# Nanobody design against a PTS EIIB type-3 domain

The site on this PTS EIIB type-3 domain-containing protein from Bacillota poses a mixed chemical problem. Exposed aromatic and methionine side chains lie beside small polar loop residues and several carboxylates, so a binder must cover nonpolar surface without burying polar groups that lack partners. Structures and outcomes here reflect how a predictive model sees the interface, and none comes from an experiment.

Target sequence: MNIYLFCSGGFSTSLLAQNMKNEFNKQGYDDIEVEAYDYGSLDDVVEDADLILLAPQIAWVKNDVNEEYPEKKVMVMEMTDFGSMNGERMVNKIKESLGI

Starting nanobody: QVQLQESGGGLVQPGGSLRLSCAASGSISSRNFFGWYRQTPGNQRELVATITFNGITEYADSLKGRFTISRENAENTVYLQMNSLKPEDTAIYYCKYVQFPERRRSEDYWGQGTQVTVSS

Predicted complex (target, then binder):
Amino acid sequence: MNIYLFCSGGFSTSLLAQNMKNEFNKQGYDDIEVEAYDYGSLDDVVEDADLILLAPQIAWVKNDVNEEYPEKKVMVMEMTDFGSMNGERMVNKIKESLGI
Amino acid sequence: QVQLQESGGGLVQPGGSLRLSCAASGSISSRNFFGWYRQTPGNQRELVATITFNGITEYADSLKGRFTISRENAENTVYLQMNSLKPEDTAIYYCKYVQFPERRRSEDYWGQGTQVTVSS
């Protein structure tokens, strides 16, 4: 399963992705990949994505992404999860949303 | 092209206040956001606050209640009002400006950094 995080540049997205991957592994999910990409790369990588996760700073693009890729699941990170780099809360919200 | 002009830093006593400004000029897109980041020697840049073109704000948890981000869209200027300053707030403060001139195309700009020093 591929979870792709999108933001417009910045070093904190890669750290959050690593924290989430570590948390999934800790919870026994060893087949989940979490990768960070620049939003400008979305069209190039989206085919392989199972979940598109958008930073709150670009939340306005959610509707555009849903219209272009209606088969893809799209979530916007909550501001407190993004700002705190809290991998555990983000992972738990994803699990609830995906029913895993 | 976009140019950023930062101002407002300096030396202040504990408990004091400073207001940082960052103005974006040049080819400005209507969809954008500003951020303030800070960095101390030997550490990663940390997010302080962001504000989007439509006024959505975010703050680092440790700074809530003391710092206020705001913007003036007519001048494409972001402000950081920093109150009740502590020695721990001493850092270089960087303005970040991000805009979306096209659907997927982002342009990221960093300011030069503005020193804020809080000391007795």
């Amino acid at each position: 399963m591929n979870i792709y995080l999108f933001c417009s540049g910045g070093f904190s997205t890669s750290l959050l992705a690593q924290n989430m991957k570590n948390e999934f592994n800790k919870q026994g999910y060893d087949d989940i990949e979490v990768e960070a990409y620049d939003y400008g790369s979305l069209d190039d990588v989206v085919e392989d994505a199972d979940l598109i996760l958008l930073a709150p700073q670009i939340a306005w693009v959610k509707n555009d992404v849903n219209e272009e890729y209606p088969e893809k699941k799209v979530m916007v990170m909550e501001m407190t999860d993004f700002g705190s780099m809290n991998g555990e809360r983000m992972v738990n919200k994803i699990k609830e949303s995906l029913g895993i | 092209q976009v140019q950023l002009q930062e101002s407002g830093g300096g030396l202040v006593q504990p408990g004091g206040s400073l207001r940082l400004s960052c103005a974006a000029s040049g080819s400005i897109s209507s969809r954008n956001f500003f951020g303030w980041y800070r960095q101390t020697p030997g550490n990663q840049r940390e997010l302080v606050a962001t504000i989007t073109f439509n006024g959505i704000t975010e703050y680092a948890d440790s700074l809530k209640g003391r710092f206020t981000i705001s913007r003036e869209n007519a001048e494409n200027t972001v402000y950081l009002q920093m109150n009740s300053l502590k020695p721990e707030d001493t850092a270089i403060y960087y303005c970040k400006y991000v805009q979306f001139p096209e659907r997927r195309r982002s342009e990221d700009y960093w300011g030069q950094g503005t020193q804020v020093t809080v000391s007795s």

Numbering is sequential along each chain, not by an antibody scheme. All mutations are in the binder, and each variant is built on and compared with the incumbent, the best design so far.

## 1. F53W and R104M

F53W enlarges a CDR2 ring resting on target Trp60. R104M replaces a CDR3 arginine that packs against and hydrogen-bonds to target Tyr39 and forms salt bridges with Asp43 and Glu68. The variant is inferior by the score. No reliable pose emerges; losing the charge beside those acids is a plausible cause, although the larger ring may contribute.

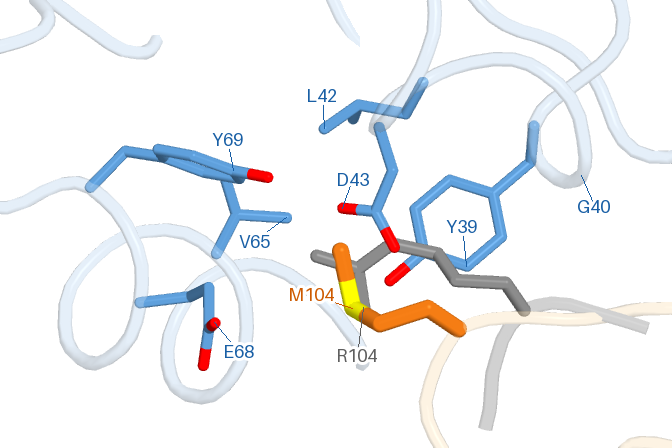
R104M near target Tyr39, Asp43 and Glu68, with the old side chain gray, the new one orange and target residues blue. These views use one predicted model apiece and draw its polar contacts as dashes; some don't hold up in repeat predictions, and the text doesn't count them.

## 2. T57V and D108L

T57V changes a CDR2 residue with no stable target contact, and D108L removes a CDR3 carboxylate near target Asp38. The predicted effect is negative, and the binding mode becomes uncertain. Any relief of charge repulsion apparently fails to offset the two nonpolar replacements.

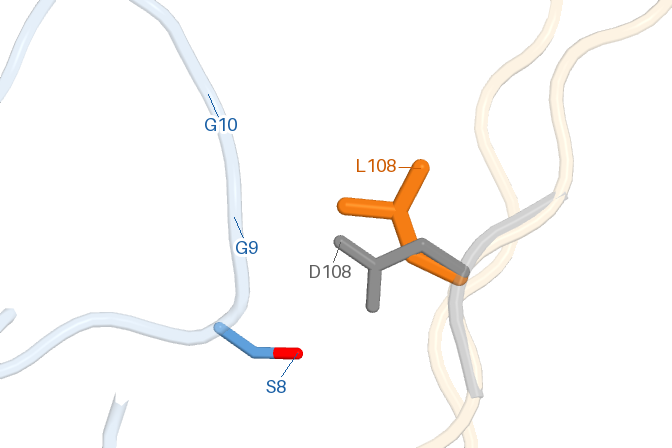
D108L, overlaid on the incumbent's pose, near target Ser8, Gly9 and Gly10.

## 3. T52L, F53S and D108W

T52L and F53S alter two CDR2 contacts with target Trp60, while D108W replaces the acid near target Asp38. This variant is predicted to bind much more weakly and cannot be placed reliably. Serine probably covers the indole poorly, but any of the three mutations could be responsible.

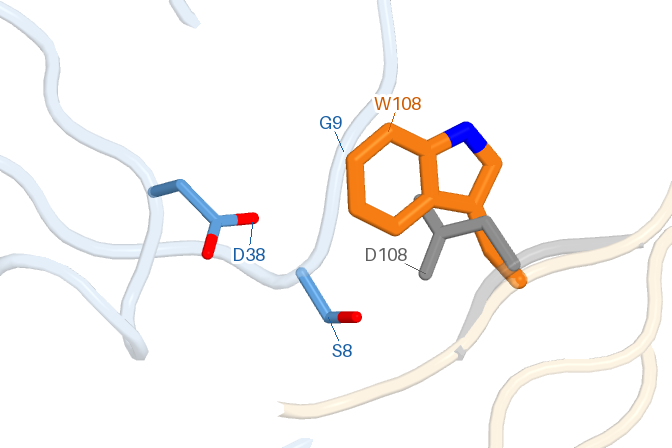
D108W, overlaid on the incumbent's pose, near target Ser8, Gly9 and Asp38.

## 4. T57W and V98L

T57W adds bulk at a noncontacting position, and V98L lengthens a CDR3 side chain that grazes target Ser8. By the score, the pair is inferior. Leucine may crowd the Ser8 loop, though without a dependable pose this is conjecture.

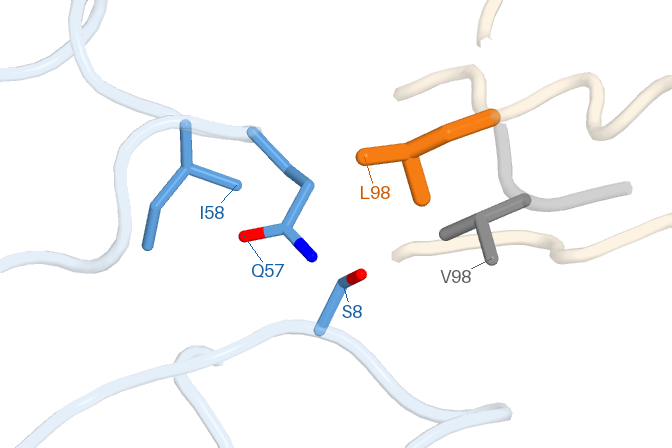
V98L near target Ser8, Gln57 and Ile58.

## 5. T57K and R103H

T57K puts a charge at the same noncontacting position. R103H replaces a CDR3 arginine salt-bridged to target Asp43 and Glu68. The predicted effect is positive, and the variant becomes the incumbent. Binder Lys57 makes no stable contact, His103 only brushes the acids, and Thr52 gains packing against target Gln57. These contacts do not clearly explain the gain, but the salt bridges from position 103 appear dispensable.

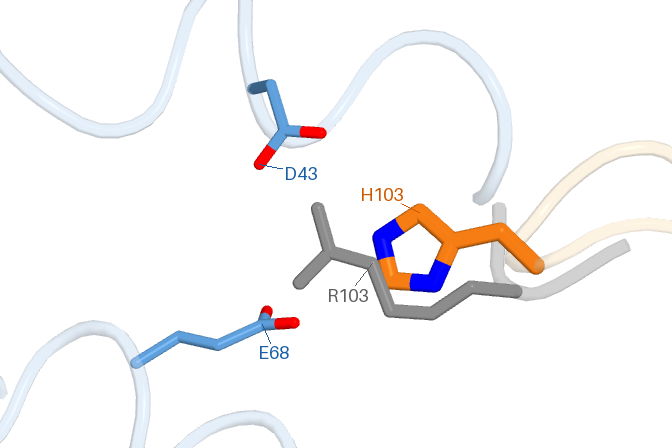
R103H near target Asp43 and Glu68.

## 6. I56L and Y59M

I56L and Y59M change CDR2 residues that lightly touch target Ala59 and Met79, respectively. The variant is far inferior by the score and has no trustworthy pose. Such marginal contacts explain little; the mutations may instead disturb the binder's own loop.

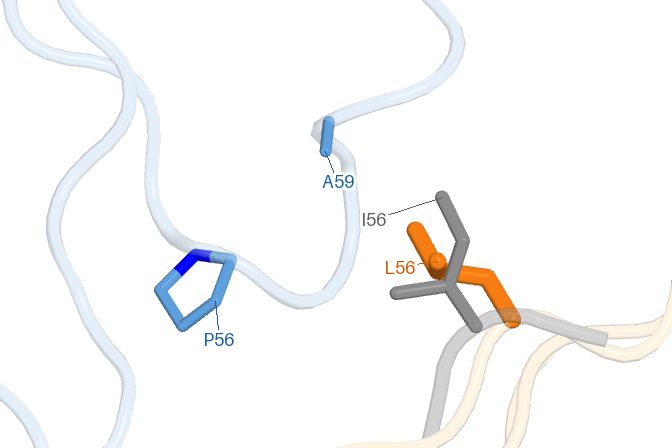
I56L near target Pro56 and Ala59.

## 7. I56S and E58V

I56S shrinks the residue beside target Ala59. E58V replaces a CDR2 glutamate that lies against target Pro56 and Met79 and hydrogen-bonds to the Met79 backbone. Tighter binding is predicted, and both mutations are carried forward.

Binder Val58 keeps the packing without the hydrogen bond, and Ser56 grazes Met79. Binder Asp61 now meets target Ser84 and His103 hydrogen-bonds to target Glu68, while Leu47 leaves Met79. A compact, uncharged side chain plausibly suits this nonpolar patch better than a carboxylate, although the two mutations are not separated.

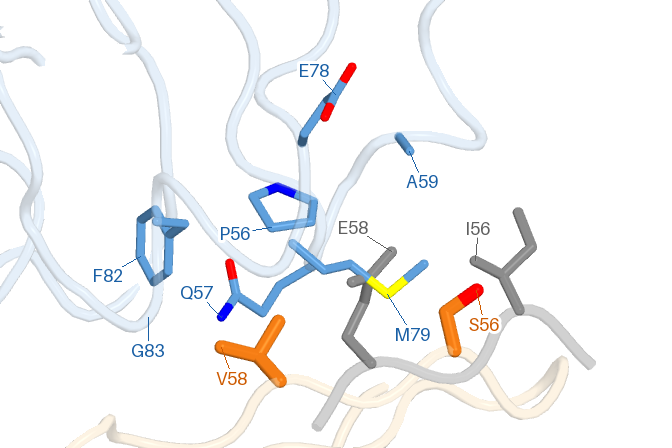
E58V and I56S near target Pro56, Ala59 and Met79.

## 8. F53T, Y59K and V98Q

F53T removes the ring on target Trp60, while Y59K and V98Q alter light contacts with target Gly83 and Ser8. The predicted effect is strongly negative, with no reliable pose. Lost aromatic packing may matter, but all three positions have also changed in other inferior variants.

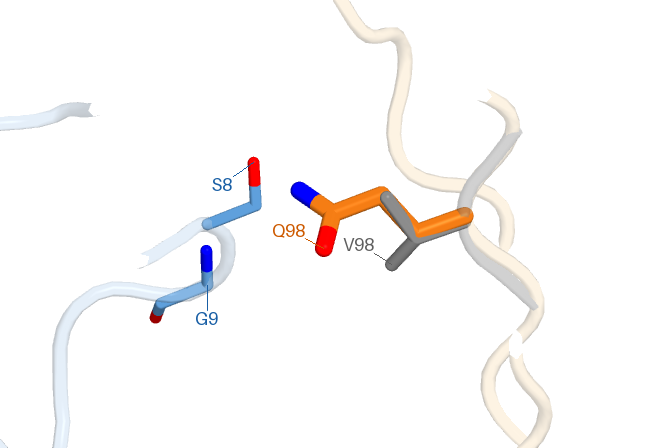
V98Q, overlaid on the incumbent's pose, near target Ser8 and Gly9.

## 9. R31S and T50I

R31S shortens a CDR1 side chain lying on target Trp60. T50I removes the hydroxyl from a CDR2 residue that packs against and hydrogen-bonds to target Gln57. Much weaker binding is predicted. The pose is unresolved, but less cover for the indole and an unpartnered glutamine amide are both plausible costs.

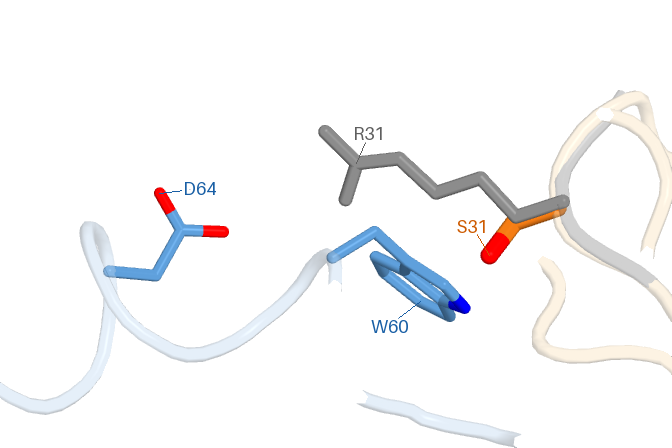
R31S, overlaid on the incumbent's pose, near target Trp60 and Asp64.

## 10. F33W and T52L

F33W enlarges a CDR1 ring touching target Ser8 and Gln57, and T52L enlarges another neighbor of Gln57. The score marks this variant as far inferior. No dependable pose results, perhaps because the space around the glutamine cannot take the added bulk.

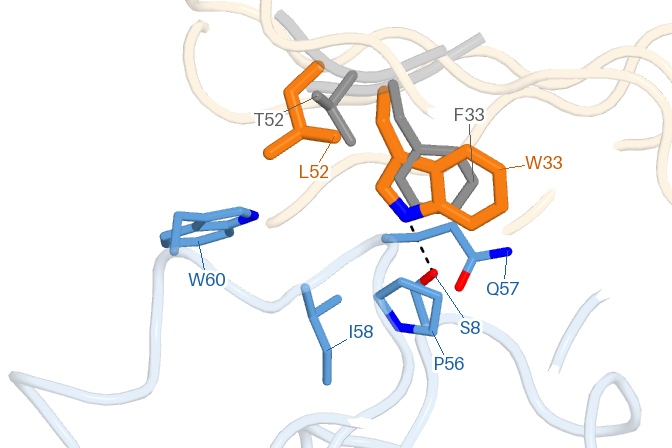
F33W and T52L near target Ser8, Gln57 and Trp60.

## 11. R31K, R105V and D108E

R31K keeps a long cation at the target Trp60 contact, R105V replaces a noncontacting CDR3 residue, and D108E lengthens an acid that grazes target Gly9. The variant is superior by the score and takes over as incumbent.

The mutated positions contact the target much as before. Elsewhere, binder Gln44 reaches target Phe11, Asp61 forms a backbone hydrogen bond with target Gly83, and Lys96 hydrogen-bonds to target Ser8, which Phe100 leaves. The gain may reflect a small shift in seating and cannot be assigned to one mutation.

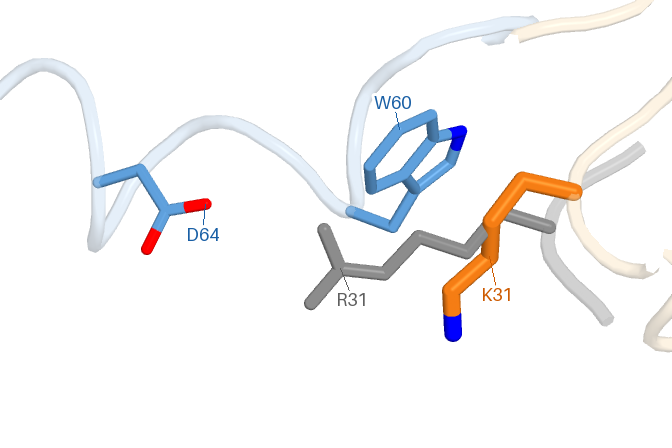
R31K near target Trp60 and Asp64.

## 12. S56V and F100S

S56V changes a light contact with target Met79. F100S removes the CDR3 ring nestled among target Tyr39, Ile58 and Trp60. The predicted effect is strongly negative. Binder Val56 packs against Met79, but Ser100 holds no stable contact, and Arg104 and Ser106 lose their contacts with target Gly40 and Asp38. Vacating the hydrophobic cluster is the likelier cause.

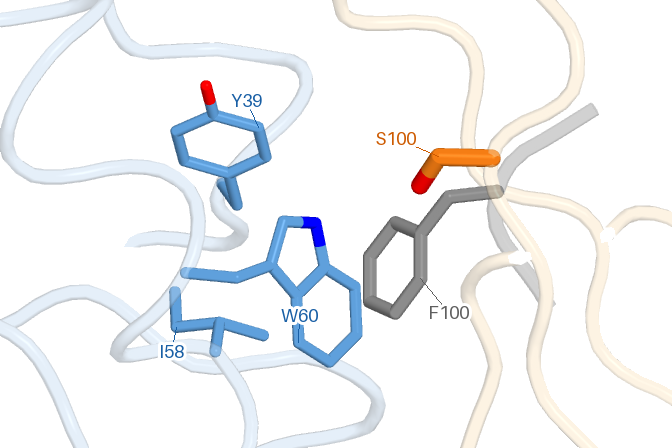
F100S near target Tyr39, Ile58 and Trp60.

## 13. S106N and E108N

S106N replaces a CDR3 hydrogen-bond partner of target Asp38, and E108N neutralizes the acid beside target Gly9. The score is essentially unchanged, so the incumbent stays. Both asparagines hydrogen-bond to target Ser8, and Asn106 retains Asp38. However, binder Lys96 loses its bond to Ser8, and Arg45 replaces Gln44 on target Phe11. The contacts seem to be traded with little net benefit.

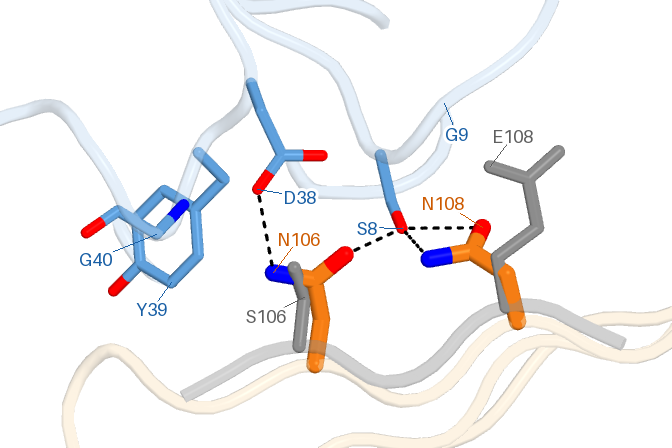
S106N and E108N near target Ser8, Gly9 and Asp38.

## 14. V58L and H103R

V58L enlarges the residue on target Pro56 and Met79, while H103R restores arginine where histidine hydrogen-bonds to target Glu68. The variant is predicted to bind far more weakly. Binder Leu58 trades Pro56 for target Phe82, and Arg103 regains salt bridges with Asp43 and Glu68. Binder Thr50 loses its hydrogen bond to target Gln57, and Arg104 leaves target Gly40, suggesting that the larger side chains unsettle their neighbors.

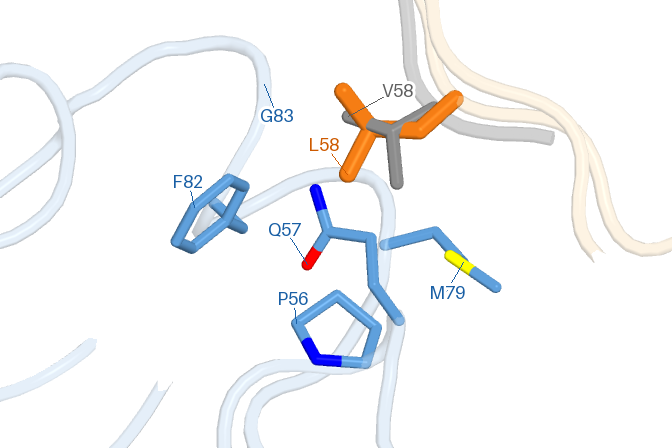
V58L near target Pro56, Met79 and Phe82.

## 15. F33Q and S106Y

F33Q removes the ring against target Gln57, and S106Y puts a bulky phenol at the target Asp38 contact. The pair is far inferior by the score and cannot be placed with confidence. Lost packing at the first site or crowding at the second could account for this.

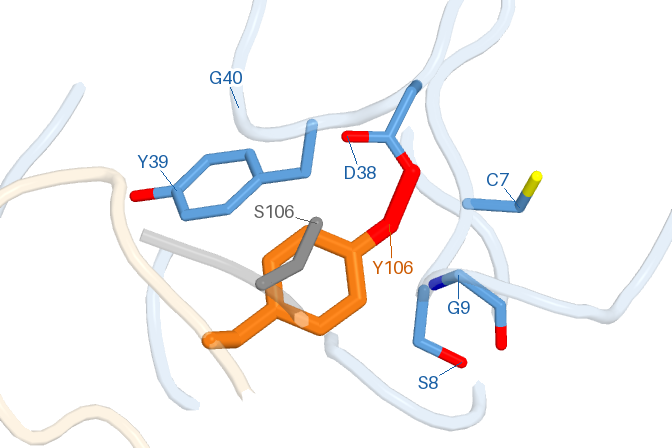
S106Y near target Ser8, Asp38 and Tyr39.

## 16. F33W and V58I

F33W and V58I enlarge the residues touching target Gln57 and the Pro56/Met79 patch, respectively. A large negative effect is predicted. Binder Trp33 adds a hydrogen bond to target Ser8, and Ile58 extends to target Gln57 and Phe82. Yet binder Thr50 loses Gln57 entirely, and Asp61 loses its backbone bond to target Gly83. The extra bulk appears to displace more useful contacts.

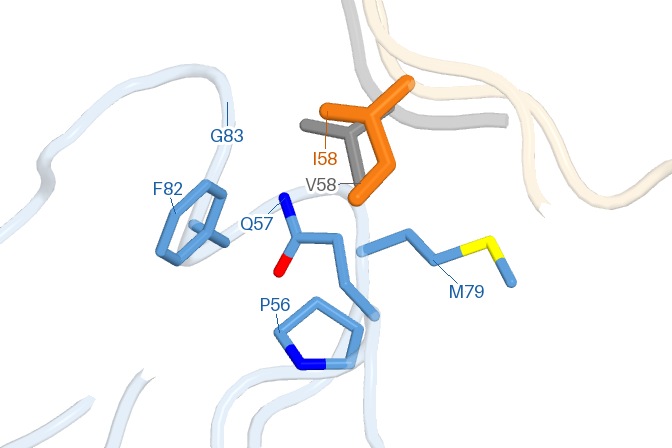
V58I near target Pro56, Gln57, Met79 and Phe82.

## 17. K31I, F33Y and H103R

K31I, F33Y and H103R change the contacts with target Trp60, Gln57 and Glu68, respectively. The variant is inferior by the score. Binder Ile31 and Tyr33 keep their packing, Tyr33 hydrogen-bonds to target Ser8, and Arg103 forms salt bridges with target Asp64 and Glu68. Binder Arg104 also reaches Asp64 but leaves Gly40, and Lys96 loses its bond to Ser8. The new polar contacts may merely compete with existing ones.

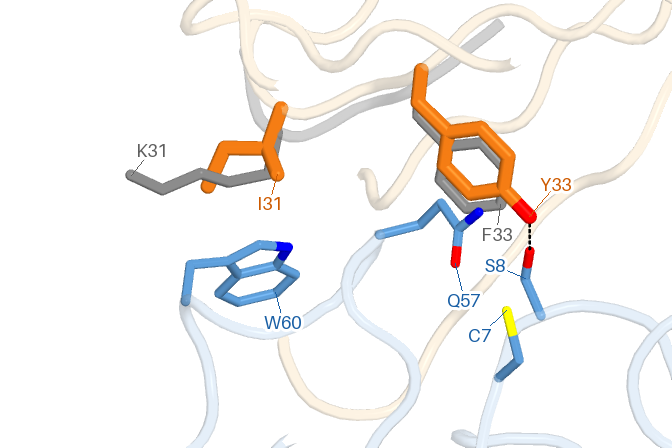
F33Y and K31I near target Ser8, Gln57 and Trp60.

## What the predictions favor

The best design is variant 11, which carries R31K, I56S, T57K, E58V, R103H, R105V and D108E. It is far superior to the start by the score, although its predicted interface is only moderately confident.

Final sequence: QVQLQESGGGLVQPGGSLRLSCAASGSISSKNFFGWYRQTPGNQRELVATITFNGSKVYADSLKGRFTISRENAENTVYLQMNSLKPEDTAIYYCKYVQFPEHRVSEEYWGQGTQVTVSS

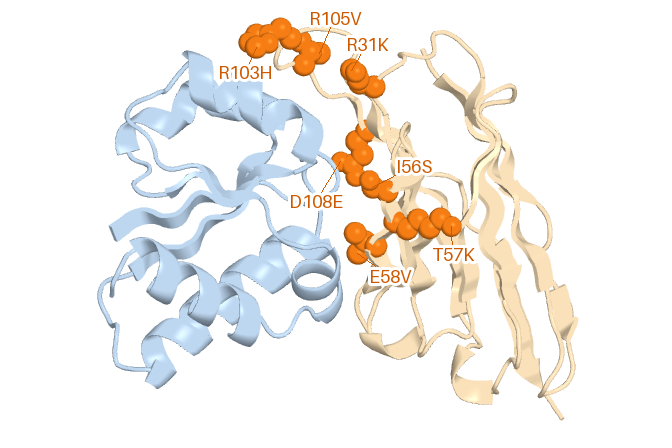
The final complex, with the target pale blue, the binder pale orange and side chains that differ from the start as orange spheres.

Because every variant combines mutations, preferences at single positions are inferences. The predictions favor aromatic cover around target Trp60: binder Phe100 in the Tyr39/Ile58/Trp60 cluster and Phe53 on the indole, flanked by a long cation at position 31. Target Gln57 is best matched by binder Phe33 with the small Thr50 and Thr52, and the Pro56/Met79 patch by a compact valine at 58. Framework residues Gln44, Leu47 and Asp61 extend the interface to target Phe11, Phe82 and Gly83/Ser84.

On the acidic side, the predictions favor binder Arg104 against target Tyr39, Asp43 and Glu68, with histidine at 103. Near target Ser8, Gly9 and Asp38, they favor binder Lys96, a small Val98 and polar residues at 106 and 108. They disfavor removing the aromatic rings, adding bulk at 33, 52 or 58, placing hydrophobic residues at 108, and gaining salt bridges or hydrogen bonds at the expense of the existing fit.